Engineer: The target is a DUF536 domain-containing protein from Lactobacillales, possibly just one domain of it: MADDIYTITRLADELQKTRQNVRRRIKKLDIKALNEDTRVYQTEPLEYDKVTYLKLAESFGISVCNTNDIANDIADDIVKDELIQVLKDQLQVANEEKKELRKLLDQQQQLNLSDKNRVERLELELKEIPEKNAEKKKGFFSRWFGS

The starting design is a 72-residue minibinder: SYEEYRRRLRRRLDTAKMTLKDAIFFVLANVTDEEMFREFLERMRRKFGLSPYQKERLADHMLKAKRKIYGQ

The predicted pose of the binder on its target:
């Protein structure tokens, strides 16, 4: 637990650099100590975190774990996961709309078939009316003139 | 002191200008305790306005990463 606190001396020791080299690099990279804003007295040592160590190691060309690359991959995955979920939701909505439209199309096709059947029946009835009227007139004229 | 160090880590996460990537890096590097990890995950959720789904996914990714970085 105490091993998680980094002073300039500890950073220099672990990176095998002088304290001056570490101070210069911290300034170059614009790294702020954890207590820089709350430090009351300059006798209080500046405290740095593990991020500072990893950034310094990378800057000095010292091979350490790829935590920064892993963090970047996770951030990208979170954005990707959100996009996938949005697309899944949109696909679900589109499928429900497609299903409703298919239902309405089927209903309209059934209505069209019903209308076609009514038109065909009316057309047949209209053909039969002239034939029935012709036969009735024939019988009507026979009764009037034959009597 | 150790309590003061932890307090400074919380303050840094809450107040510093960080992208989500910066915050992930910060937590992976500095936080090894499971109780503190859960606390910092909730702080990240608040800081970045993450949904419950996003928080769950972030937690899963970060736990897998911690096993990889710290040897299980």
């Amino acid at each position: 637990m105490a091993d998680d606190i980094y002073t300039i001396t500890r950073l220099a020791d672990e990176l095998q650099k002088t304290r001056q080299n570490v101070r210069r690099r911290i300034k170059k990279l614009d790294i702020k100590a954890l207590n820089e804003d709350t430090r009351v007295y300059q006798t209080e040592p500046l405290e740095y975190d593990k991020v500072t160590y990893l950034k310094l190691a990378e800057s000095f060309g010292i091979s350490v774990c790829n935590t920064n690359d892993i963090a970047n991959d996770i951030a990208d995955d979170i954005v990707k996961d959100e996009l996938i979920q949005v697309l899944k939701d949109q696909l679900q909505v589109a499928n429900e709309e497609k299903k409703e439209l298919r239902k309405l199309l089927d209903q309209q096709q059934q209505l069209n078939l019903s209308d076609k059947n009514r038109v065909e029946r009316l057309e047949l009835e209209l053909k039969e009316i002239p034939e029935k009227n012709a036969e009735k007139k024939k019988g009507f004229f026979s009764r009037w003139f034959g009597s | 002191s150790y309590e003061e160090y932890r307090r400074r880590l919380r303050r840094r996460l809450d107040t510093a200008k960080m992208t989500l990537k910066d915050a992930i890096f910060f937590v992976l590097a500095n936080v090894t305790d499971e109780e503190m990890f859960r606390e910092f995950l909730e702080r990240m959720r608040r800081k970045f306005g993450l949904s419950p789904y996003q928080k769950e996914r972030l937690a899963d990714h970060m736990l897998k990463a911690k096993r990889k970085i710290y040897g299980q």

Where do they meet?

Analyst: Binder helix 1 lies against the target's N-terminus, Leu34, Glu44 and Glu47. Helix 2 covers a largely nonpolar surface including target Val51, Leu54, Ala71 and Ala75, while helix 4 follows the target from Cys65 to Glu82. All structures and binding effects here are computed, and only experiments could confirm them. Each design is compared with the best so far, called the reference.

Engineer: What does F26N do? Binder Phe26, in helix 2, rests on target Val51.

Analyst: Computed binding goes down sharply, and no reliable pose emerges. Small, polar asparagine probably cannot cover the valine as the ring does.

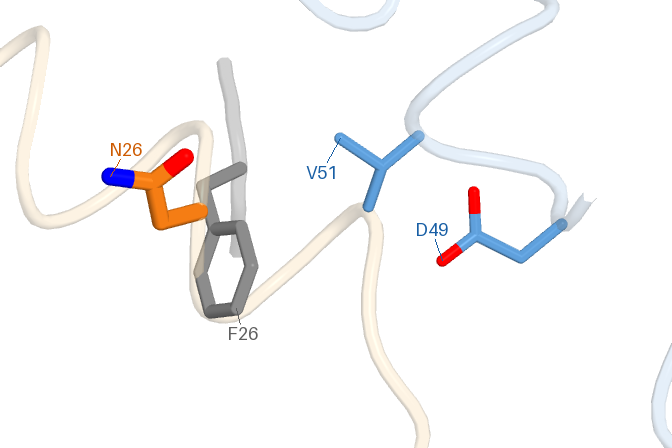
F26N near target Asp49 and Val51, with the old side chain gray, the new one orange and target residues blue. These views use one predicted model apiece and draw its polar contacts as dashes; the discussion ignores those that don't recur across predictions.

Engineer: What about K21G+L58Q? Binder Lys21, in helix 2, hydrogen-bonds to target Asn68 and touches Ala71 and Asn72. Binder Leu58, in helix 4, meets target Ile78.

Analyst: Predicted affinity is higher, and this design becomes the reference. Gly21 only grazes the target, while Gln58 keeps the Ile78 contact. Binder Leu20, Phe25 and Tyr53 gain contacts with target Ala75, Cys65 and Asp81 respectively, while binder Leu28 and His61 lose theirs with Thr67 and Asp77. Removing the lysine may let helix 2 settle differently, but neither replacement can be credited alone.

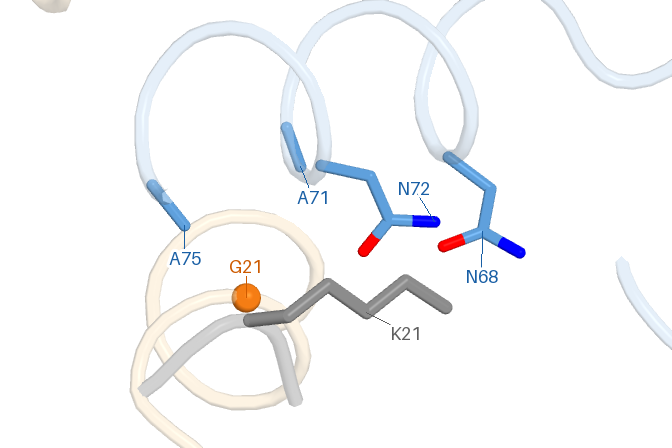
K21G beside target Asn68, Ala71, Asn72 and Ala75.

Engineer: Take L20K+N30D, both in helix 2. Leu20 sits against target Ala75 and Ile78, and Asn30 hydrogen-bonds to target Asp49 and the Lys50 backbone.

Analyst: It scores far below the reference, with no dependable placement. Lysine would bring charge onto a nonpolar patch, and aspartate would face another acid. Either could be responsible.

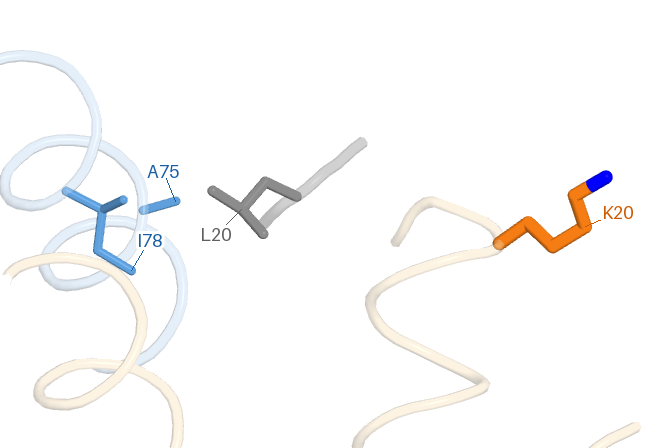
L20K overlaid on the reference pose, near target Ala75 and Ile78.

Engineer: And A65V? Binder Ala65, in helix 4, just brushes target Ile70 and Ile74.

Analyst: That is computed to be strongly unfavorable, and the complex is uncertain. Light contact need not mean spare room: branched valine may crowd the isoleucines, and it suits a helix less well.

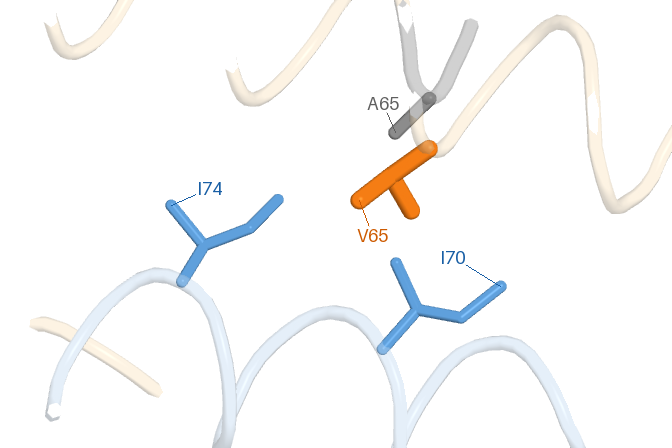
A65V on the reference pose, with target Ile70 and Ile74.

Engineer: How does A29D fare? Ala29, in binder helix 2, lies against target Lys50.

Analyst: Predicted affinity is much lower, with no trustworthy pose. Although a salt bridge to the lysine looks possible, the carboxylate would probably be partly buried near target Val51 and Leu54, where shedding water is costly.

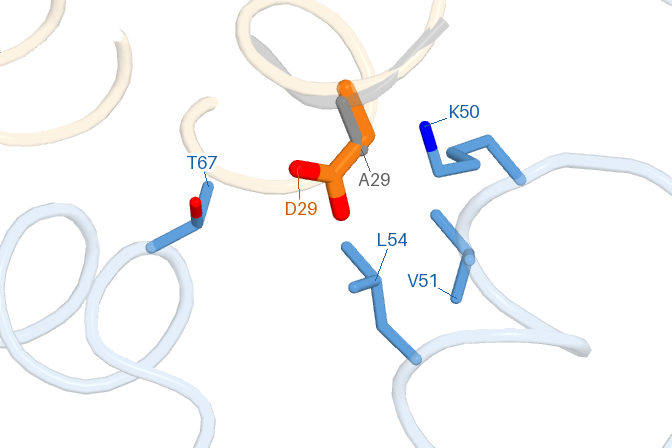
A29D on the reference pose, among target Lys50, Val51, Leu54 and Thr67.

Engineer: Consider L9K+L28F. Leu9, in helix 1, contacts target Leu34, while Leu28, in helix 2, skims target Thr67, Ile70, Ala71 and Ile74.

Analyst: The design is far less likely to bind, by the model, and its contacts are unresolved. Lysine may weaken the leucine pairing, or phenylalanine may be too bulky. The two effects cannot be separated.

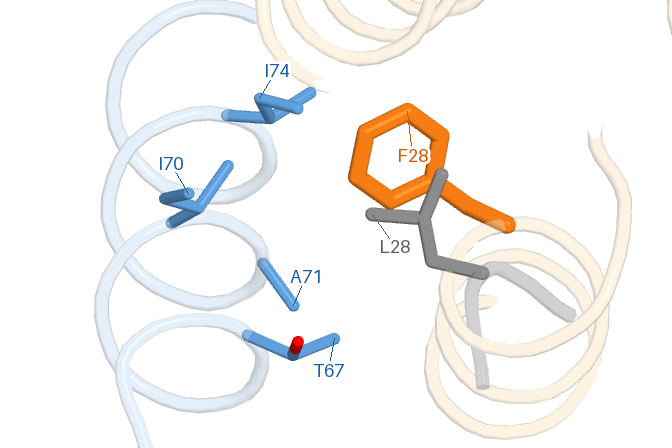
L28F on the reference pose, near target Thr67, Ile70, Ala71 and Ile74.

Engineer: What happens with F25Y? Binder Phe25, in helix 2, nestles among target Val51, Leu54, Lys55, Cys65, Thr67 and Asn68.

Analyst: Computed binding goes down steeply, leaving no credible arrangement. Tyrosine adds only a hydroxyl, which suggests that this pocket lacks either the room or a hydrogen-bond partner for it.

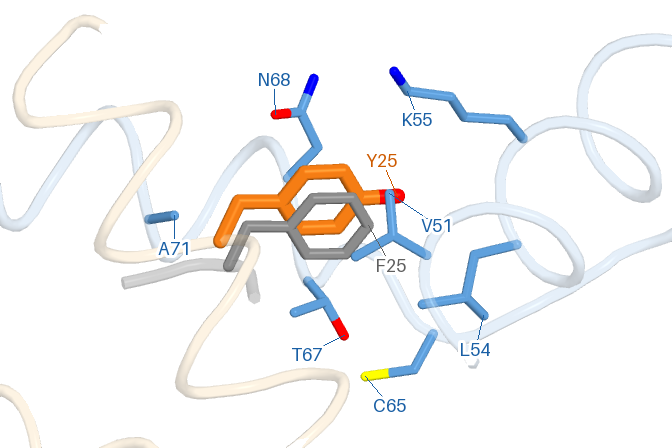
F25Y among target Val51, Leu54, Lys55, Cys65, Thr67 and Asn68.

Engineer: And Y5S+L20W? Tyr5, in helix 1, hydrogen-bonds to the target's Asp4 backbone and lies against Asp4, Ile5 and Leu34. Binder Leu20 covers target Ala75 and Ile78.

Analyst: This pair scores far below the reference and cannot be placed reliably. Serine would give up the ring's reach and packing, while tryptophan may overfill its space. Either or both could matter.

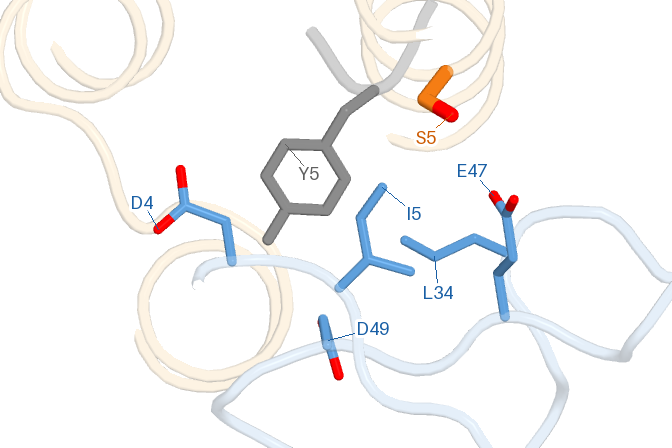
Y5S on the reference pose, near target Asp4, Ile5 and Leu34.

Engineer: What about F25P+Q58L? Binder Phe25 fills the pocket by target Leu54, and binder Gln58 touches target Ile78.

Analyst: Predicted affinity is far lower, without a clear binding mode. Proline is the likelier cause, since it removes the ring and tends to disrupt helices, whereas Leu58 is accommodated in the starting design.

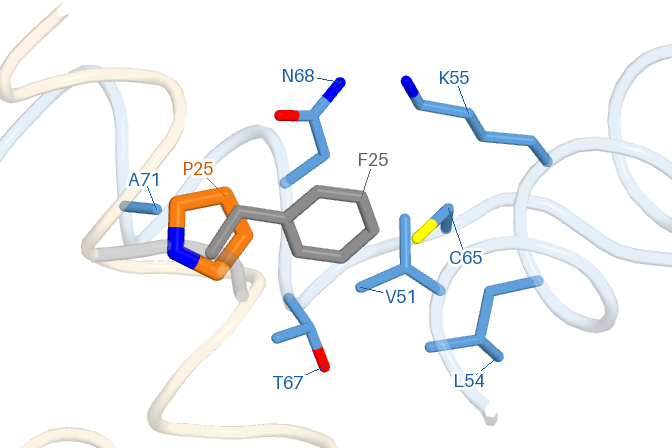
F25P on the reference pose, with target Val51, Leu54, Lys55 and Thr67.

Engineer: Take I24L+Q58F. Ile24, in helix 2, rests on target Ala71, Ile74 and Ala75, and binder Gln58 on target Ile78.

Analyst: The combination is computed to be highly unfavorable, and no firm pose results. Leucine's different branching may fit poorly, or phenylalanine may crowd Ile78. Being hydrophobic is apparently not enough here.

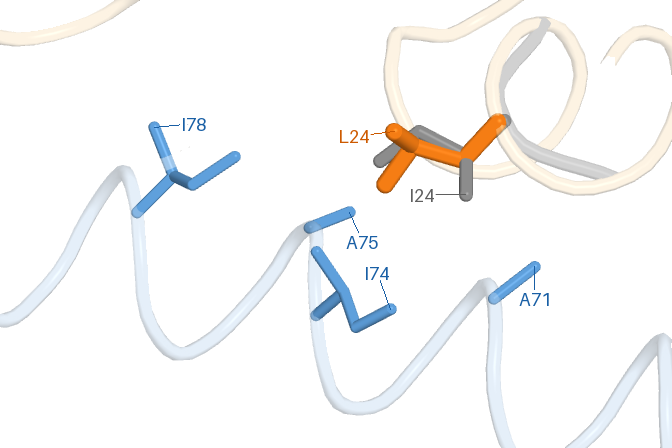
I24L on the reference pose, against target Ala71, Ile74, Ala75 and Ile78.

Engineer: How about L20A alone, where binder Leu20 meets target Ala75 and Ile78?

Analyst: Computed binding goes down a long way, and the placement is uncertain. Alanine probably cannot reach across that patch. Given the lysine and tryptophan designs too, a medium nonpolar side chain seems to fit, though only this design isolates the position.

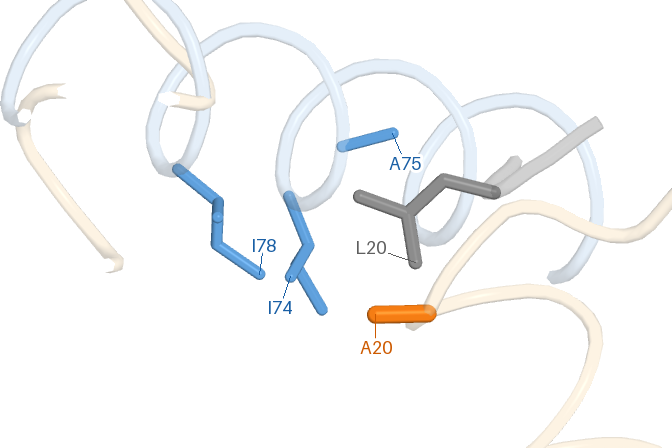
L20A on the reference pose, beside target Ile74, Ala75 and Ile78.

Engineer: What does N30F do? Binder Asn30 hydrogen-bonds to target Asp49 and the Lys50 backbone.

Analyst: By the model, the design is much less likely to bind, and it has no convincing pose. Phenylalanine cannot make either hydrogen bond and may shield those polar groups from water.

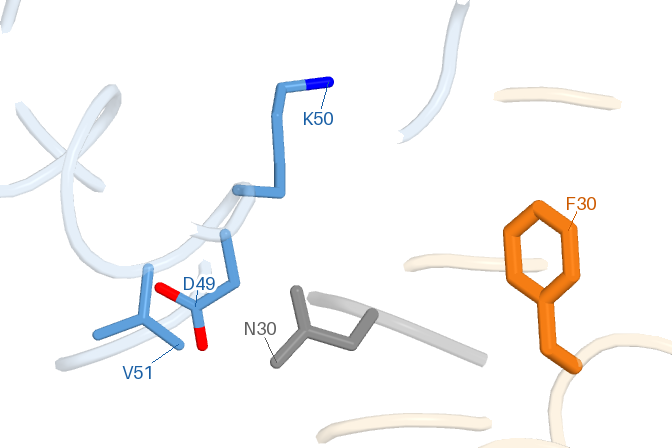
N30F on the reference pose, near target Asp49, Lys50 and Val51.

Engineer: And F25A+Q58L? Binder Phe25 occupies the target's Leu54 pocket, and binder Gln58 lies on target Ile78.

Analyst: It scores far below the reference, with no reliable contacts to read. Alanine suits helices, so an emptied pocket is a plausible cause, although Q58L may contribute.

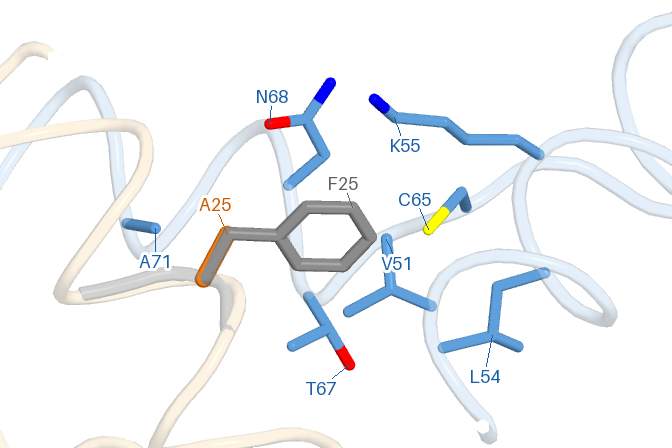
F25A on the reference pose, among target Val51, Leu54, Lys55 and Thr67.

Engineer: Consider R12L. Arg12, in binder helix 1, hydrogen-bonds to the backbone of target Lys32 and Ala33, and leans on Lys32 and Leu34.

Analyst: Predicted affinity is much lower, and the complex is poorly defined. Leucine's side chain donates no hydrogen bonds, so the binder probably loses its hold on this loop.

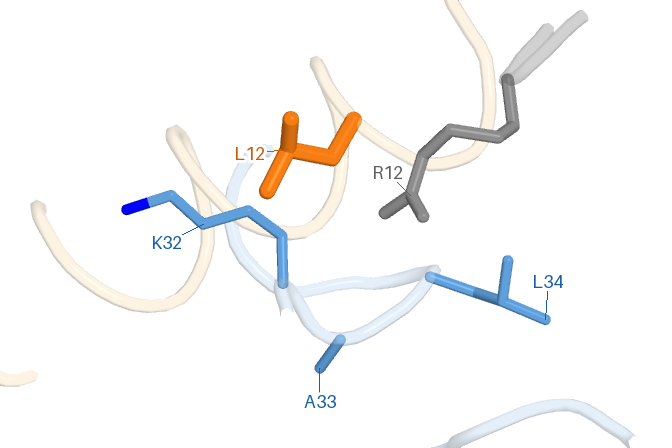
R12L on the reference pose, beside target Lys32, Ala33 and Leu34.

Engineer: What about Y2V+G21V? Tyr2, in helix 1, touches target Met1, and binder Gly21 grazes target Ala71, Asn72 and Ala75.

Analyst: Computed binding goes down heavily, with no settled pose. Val21 branches close to the backbone and may clash where the starting design's flexible lysine can bend away. Losing the ring at position 2 could also play a part.

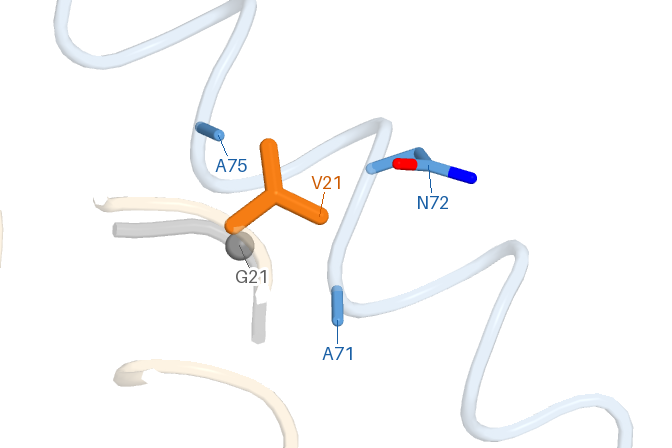
G21V facing target Ala71, Asn72 and Ala75.

Engineer: And Y2H, where binder Tyr2 touches target Met1?

Analyst: It scores above the reference and takes its place. His2 lies against target Asp3 and hydrogen-bonds to it, so a polar partner for that acid may explain the gain. Binder His61 and Ile69 regain contacts with target Asp77 and Cys65, while binder Tyr5 and Phe25 no longer pack against Asp4 and Cys65, respectively.

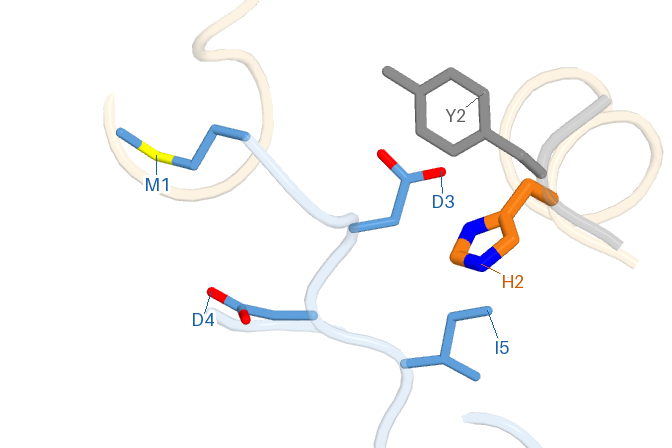
Y2H near target Met1, Asp3, Asp4 and Ile5.

Engineer: Which design is best overall?

Analyst: The one carrying Y2H+K21G+L58Q, whose predicted affinity is far higher than the starting design's and whose interface is confidently modelled: SHEEYRRRLRRRLDTAKMTLGDAIFFVLANVTDEEMFREFLERMRRKFGLSPYQKERQADHMLKAKRKIYGQ

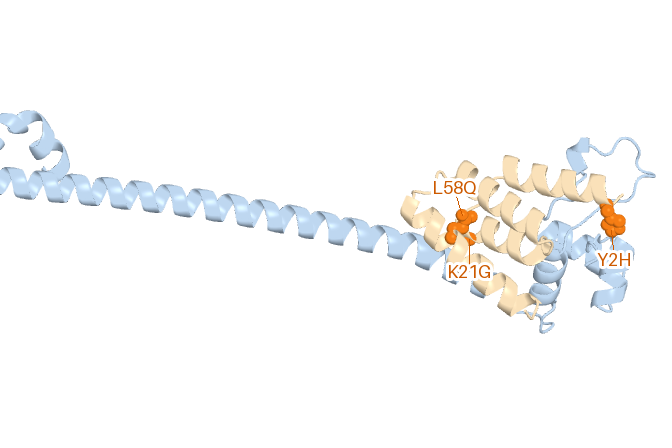
The whole final complex, with the target pale blue, the binder pale orange and side chains that differ from the start as orange spheres.

Engineer: What does this target want from a binder?

Analyst: The predictions favor a closely fitted nonpolar face on binder helix 2: Leu20 on target Ala75 and Ile78, Phe25 in the Leu54 pocket, and Phe26 on Val51. Binder Tyr5, Leu9 and Ile24 also look worth keeping, though the evidence comes from paired replacements. Alanine is favored at binder positions 29 and 65, and Gly21 with Gln58 as a pair.

Around that core, the predictions favor hydrogen bonds from binder His2 to target Asp3, Arg12 to the Lys32 and Ala33 backbone, and Asn30 to Asp49 and the Lys50 backbone. They argue against trimming the nonpolar anchors or making them polar, adding charge or bulk in tight spots, and exchanging Arg12 or Asn30 for hydrophobic residues.